# Designing a minibinder against a GNAT family acetyltransferase

The target is a GNAT family acetyltransferase from the TACK group.

Target sequence: MFSEIESKIKAAKNGLRSIGYVVKEVSAREFYNFMTGEIFSEDTTTLDDVLGNEYLMIHEVAEINELKKMGRTINKRVIVDSPKTVIYDAHLTALEKELEYALHKKDYAWVKIRLRQHKESVLEDDPNLPEEMRPRAEAIFEKFLKAVQQRTRKRLYERPKS

Starting binder: RDFYRLPRTQEARILSFASVLKDDIEDVMETADEEDKRKLRKIKRDVEKAAAENDAKKLKKAFRAFKEVTGDPDDRPESYFLR

Predicted starting complex, target first:
């Protein structure tokens, strides 16, 4: 288990580096504790789900790295013990890096799916979202929606017409 | 940690992808010419039928038809939801 987690963290660090995001130190124990710790949301995502998905690995490694940069100790209680603004700051940065990485990989379907999940679960229906974080959550949605829409529109105009 | 509900069954993944694809089709239709709108309306119906039948092969076929209309040369595999 921990050797698989270590391997997946290494891959995520390399992926994040490819988009200019540097991860300092994220251990397999920290990752395990973070993914199996207490939460305040309706998140049903499991450790196994994340280990099996490169974009979710990118997200969680970046989130842990951001929490550590903000001085948080990564244990099973970090999410419930930290101020909501700290948790959402880390999450929104992680989401942004995940979506940047997916665009880097040209995986537009993933971006569209995640934007819908973000809209439905955070923008429209999250009782825990601090209102001071709402403009940033909305800005992320608009930024990546525009990026995906511009790509589709550009391809439509440039396509070969036989 | 994530605040989202990940689709956990093949059926849920099909429905999620179909819903996203329908929205994409509608967005493209806003600026498409009438010939392309006709193709897109048919593709949208095909997506709805594939979703109602829980048919991943039909959904993948509809997605391919959509990419042909938009001229997207990037043959990126559909998300992890449709293999």

All structures and binding effects here are computed rather than measured, and could be mistaken.

## The binder's tail and first helix

Is Y80->L/F81->M a weaker or stronger partner, given that binder Y80 rests on target N53 and W110, and F81 on W110 and I113?

Apparently neither, by prediction, so the starting design stays. L80 still reaches W110 while M81 makes no lasting contact, suggesting that these rings contribute little.

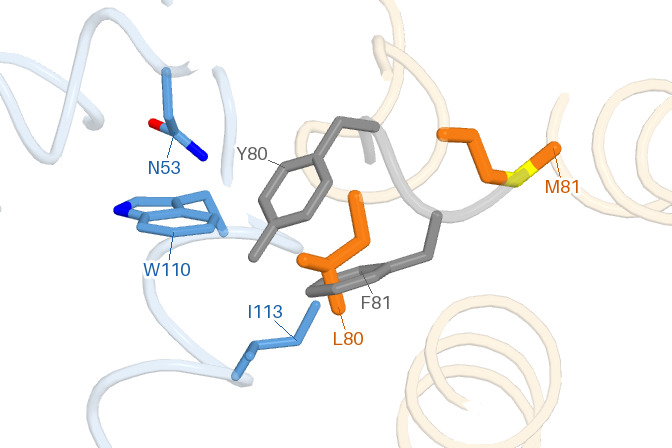
Y80->L/F81->M near target N53, W110 and I113, with old side chains gray, new ones orange and target residues blue. In every panel, a dashed line is a polar contact in that particular model; the description keeps to bonds found in a majority of the models.

Would D27->N/T31->I be worth keeping, where binder D27 only grazes target Q149 and T31 has no steady partner?

Yes, predicted binding improves, and this becomes the best design so far. N27 hydrogen-bonds to target R153, and I31 lies against R153 and L156. Isoleucine plausibly suits leucine and arginine's nonpolar stem, though either mutation could be responsible.

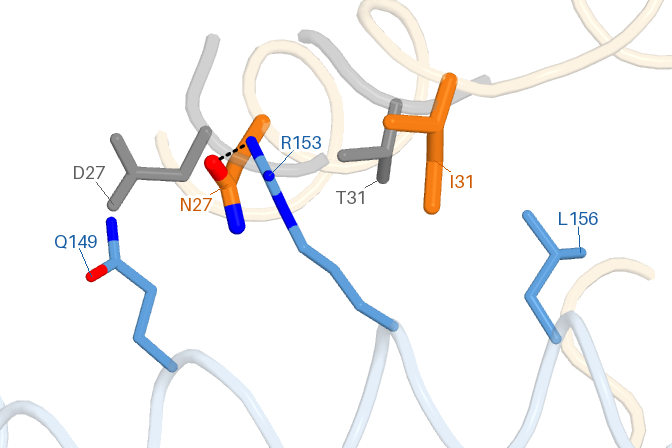
D27->N/T31->I beside target Q149, R153 and L156.

## The N-terminal loop and contacts farther along

What follows from Y4->F/R8->E/D24->E? Binder Y4 hydrogen-bonds to target H91 and H118, R8 binds D49 and the T44 backbone, and D24 pairs with K112.

Predicted binding weakens, and the mutations are dropped. F4 lacks the hydrogen-bonding hydroxyl, E8 loses its partners, and E24 switches to target R116. An acid probably suits D49 poorly, but all three changes could matter.

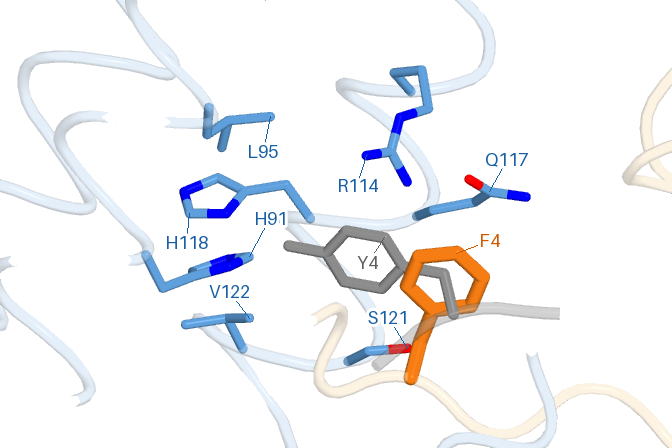
Y4->F among target H91, R114, Q117 and H118.

What does E30->S/S79->V/Y80->A do to the interaction? Binder E30 pairs with target R153, S79 hydrogen-bonds to D107, and Y80 contacts N53 and W110.

The modelled interaction holds about level, so the best design so far stands. Those contacts vanish and V79 merely brushes target I113, suggesting that they are dispensable here.

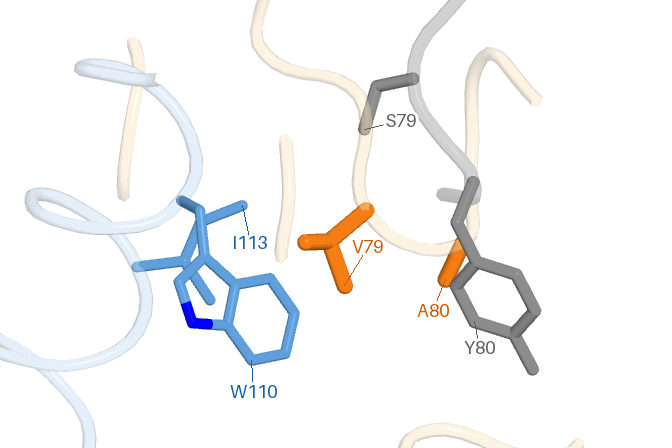
S79->V/Y80->A near target W110 and I113, with the old binder laid onto the new pose.

Is D2->H/A32->P weaker or stronger, when binder D2 forms a salt bridge with target R114 and A32 skims L156?

Neither, the prediction suggests, and it is not adopted. H2 gives up the bridge while P32 gains contact with target Y157, so a loss and a gain may cancel.

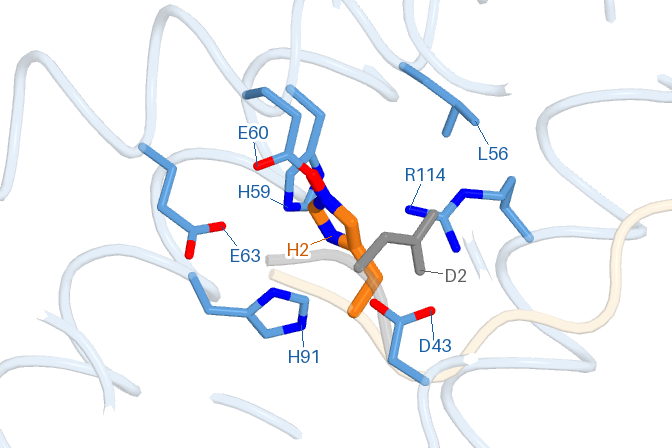
D2->H near target D43, E60 and R114.

Would V20->A/D24->T be worth adopting, with binder V20 nestled against target K112 and I113, and D24 paired with K112?

No, predicted binding declines. The model cannot place this variant reliably, so its contacts are unknown. Losing both nonpolar bulk and a negative charge beside target K112 may loosen the helix's hold.

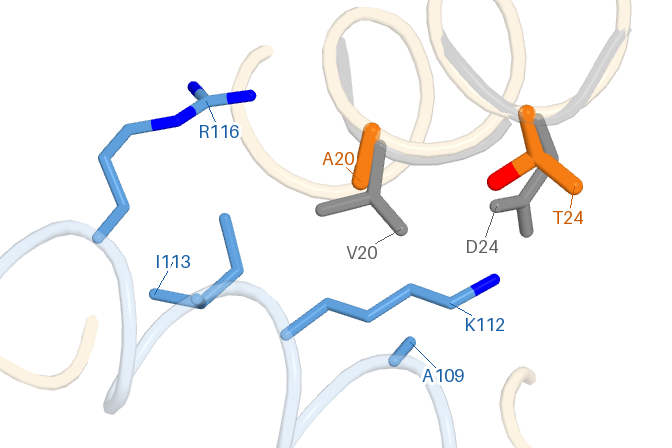
V20->A/D24->T laid onto the earlier pose, near target K112, I113 and R116.

What consequence has F3->Y/P73->D/F81->Q? Binder F3 sits against target F40, S41 and H91, P73 grazes R155, and F81 covers W110 and I113.

Computed binding strengthens, and all three mutations carry forward. Y3 keeps the ring's contacts and adds target Y88 and V122, while D73 and Q81 contribute little directly. A better-filled aromatic pocket is a plausible cause, though this round does not isolate it.

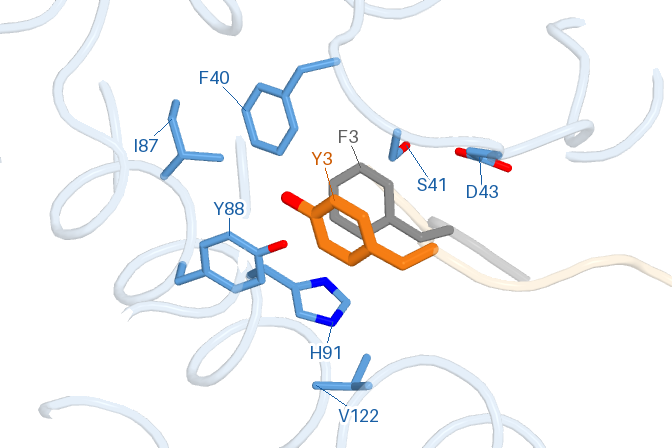
F3->Y among target F40, Y88, H91 and V122.

How does R1->W/Y3->R affect the interaction? Binder R1 lies against target F34, M35, I39 and I79 and pairs with D43, while Y3 occupies the pocket by F40 and Y88.

It is predicted to loosen, and the pair is discarded. The loop rearranges, with W1 moving to target F40, I87 and Y88, and R3 to M35. Tryptophan may be too bulky for the first pocket, and arginine ill suited to the aromatic one.

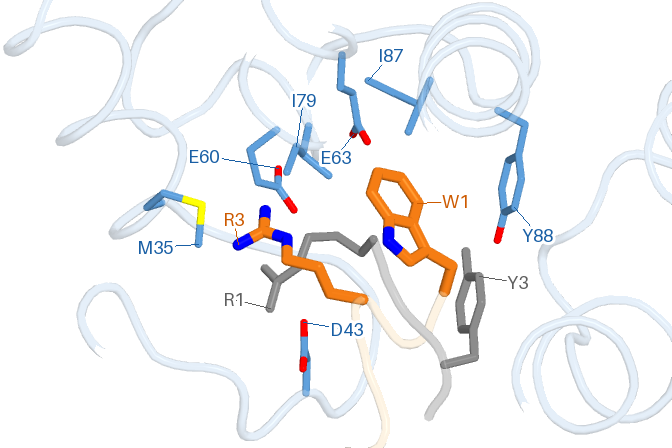
R1->W/Y3->R near target M35, D43 and Y88, with the old binder laid onto the new pose.

Is R1->H/L6->W weaker or stronger, with binder R1 in that same first pocket and L6 touching target D49?

Stronger, it appears from the model, making this the best design so far. H1 loses the salt bridge to target D43 but keeps the nonpolar contacts and its backbone bonds to E60, E63 and H91. W6 settles against target L56 and W110 and bonds to T44 through its backbone. The compact ring evidently fits, and the large one may add buried surface.

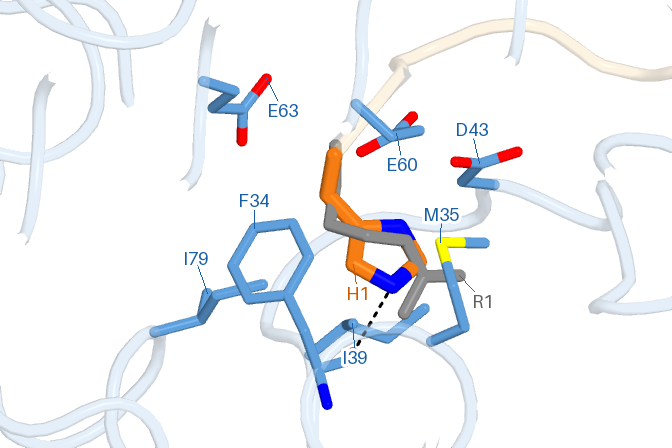
R1->H among target F34, M35, I39 and I79.

Would Y4->Q/V20->E/T70->F be worth keeping? Binder Y4 now contacts target T44 and Q117, V20 meets K112, I113 and R116, and T70 skims R155, L156 and R159.

No, predicted binding falls sharply. Q4 keeps the same contacts and F70 stays peripheral, but E20 retains only target R116. Position 20 may need a nonpolar side chain even among positive neighbours, although the other mutations could share the blame.

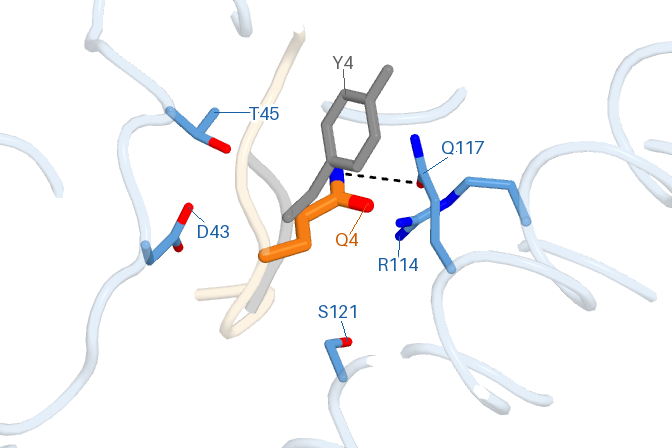
Y4->Q near target T45, R114 and Q117.

What follows from D2->S/P7->G, where binder D2 pairs with target R114 but lies near the like-charged E60 and E98, and P7 has no steady partner?

Predicted binding weakens, so neither is kept. S2 gains a hydrogen bond to target E60 and loses the salt bridge, while G7 remains free. Round 5 tolerated losing that bridge, so the contacts alone do not explain the decline. Glycine may make the loop too flexible.

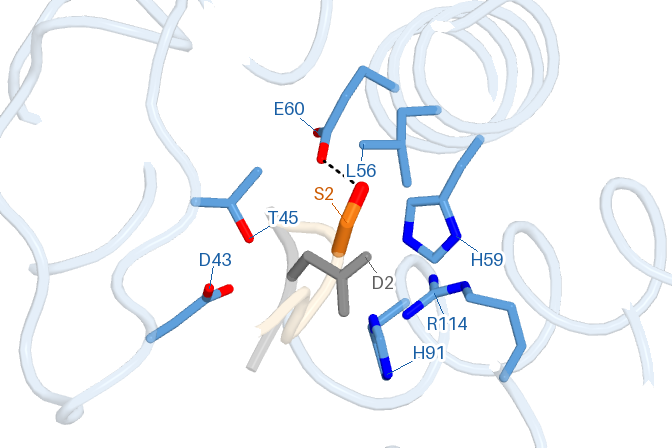
D2->S near target D43, E60 and R114.

What does Y3->M/R8->A do, given binder Y3's place in the aromatic pocket and R8's bonds to target D49 and T44?

It greatly loosens the modelled interaction and is set aside. M3 still touches target F40, Y88 and H91, but A8 holds nothing. Together with round 3, this hints that the arginine matters, though losing the ring may also hurt.

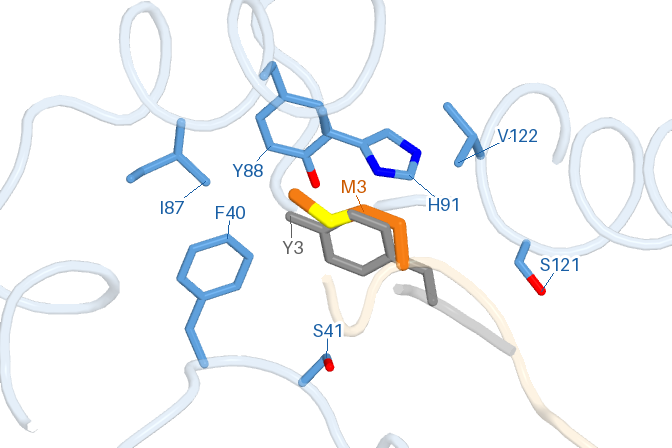
Y3->M among target F40, Y88, H91 and V122.

## The target's positively charged face

Is D23->E/D24->K weaker or stronger, when binder D23 and D24 form salt bridges with target R116 and K112, respectively?

Much weaker, by prediction, and it is dropped. No dependable arrangement of the complex emerges. Lysine at 24 would face target K112, so repulsion is a likely contributor.

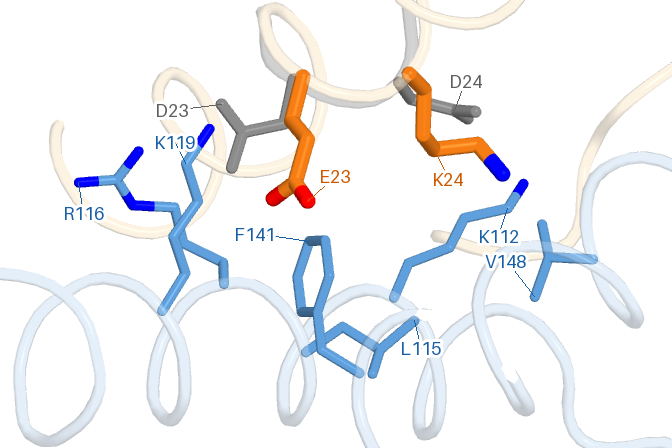
D23->E/D24->K laid onto the earlier pose, near target K112 and R116.

Would V20->I/D75->E/R83->Y be worth adopting? Binder V20 touches target K112, I113 and R116, D75 pairs with K112, and R83 has no steady partner.

Yes, predicted binding improves, giving a new best design so far. I20 stays on target K112 and I113, E75 keeps its bridge and also packs and hydrogen-bonds at A109, and Y83 stays free. Glutamate's longer reach or isoleucine's extra bulk may improve the fit.

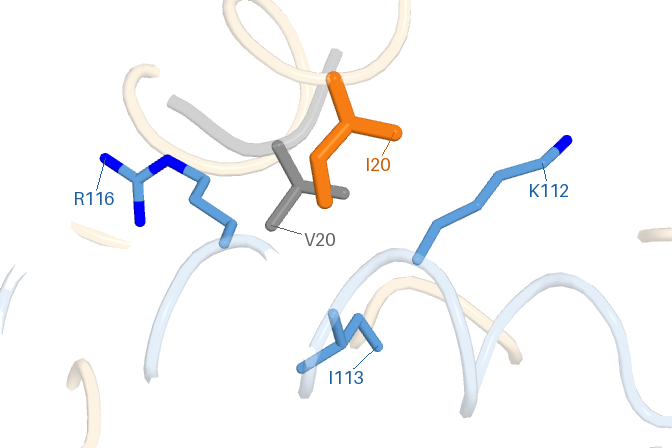
V20->I beside target K112, I113 and R116.

## The loops and third helix

What consequence has D2->S/T70->I, with binder D2 still bridging to target R114 and T70 at the edge of R155, L156 and R159?

Computed binding becomes far weaker, and the pair is rejected. S2 keeps only a backbone bond to target D43, neighbouring H1 loses contacts with F34 and I39, and I70 gains L156. Serine may unsettle the loop, as both variants carrying it decline, but so do both that enlarge T70.

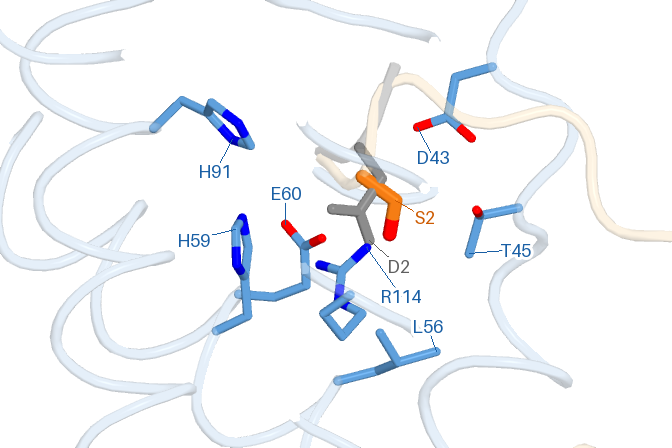
D2->S near target D43, H59, E60 and R114.

How does V69->I/D72->N/E75->Q affect the interaction? Binder V69's backbone bonds to target R159, D72 pairs with R151 and R155, and E75 with K112.

It loosens greatly in the prediction, and the mutations are left out. All three new residues make only glancing contact. Amides resemble these acids in shape but cannot form salt bridges, so lost charge is the likeliest cause.

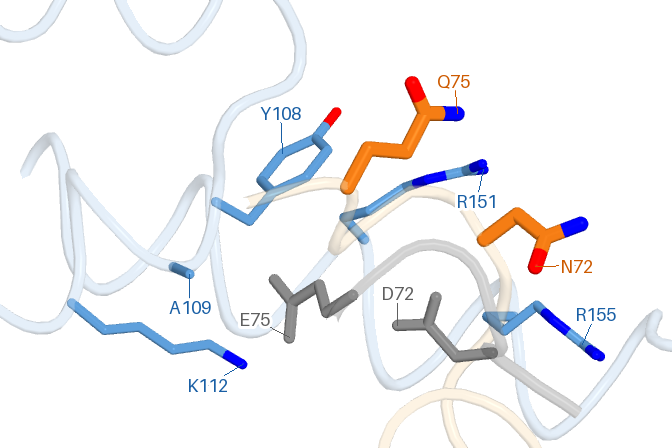
D72->N/E75->Q near target K112, R151 and R155.

## What this target wants

The best design overall comes from round 14 and is predicted to bind far better than the start. It combines the mutations of rounds 2, 7, 9 and 14.

Final binder: HDYYRWPRTQEARILSFASILKDDIENVMEIADEEDKRKLRKIKRDVEKAAAENDAKKLKKAFRAFKEVTGDDDERPESYQLY

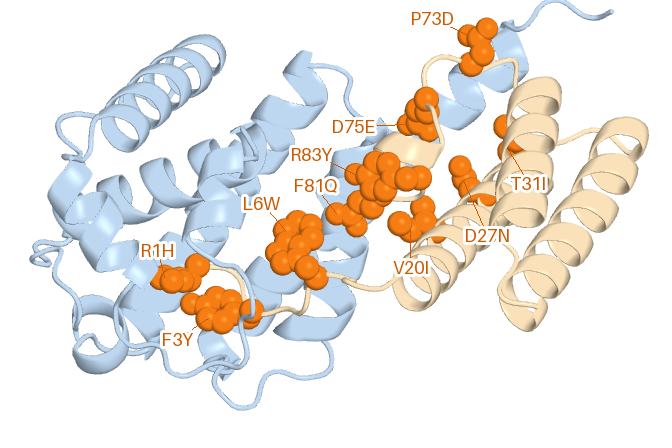
The final complex, target pale blue and binder pale orange, with changed side chains as orange spheres.

The predictions favor an N-terminal loop carrying histidine at binder position 1 against target F34 and M35, tyrosine at 3 by F40 and Y88, tryptophan at 6 on L56 and W110, and arginine at 8 for D49. They also support retaining binder D2, Y4 and P7.

Along the first helix, they favor branched nonpolar residues at 20, against target I113, and at 31, against L156, with asparagine at 27 for R153. The target's positive face appears to want acids: binder D24 and E75 for K112, and D72 for R151 and R155. The tail around binder positions 79 to 81 seems tolerant.

Changes to avoid, by these predictions, include tryptophan at 1, serine at 2, losing the ring at 3 or the charge at 8, shrinking or charging position 20, enlarging T70, and neutralizing or reversing those acids. Because mutations always came in groups, each single-position preference remains an inference.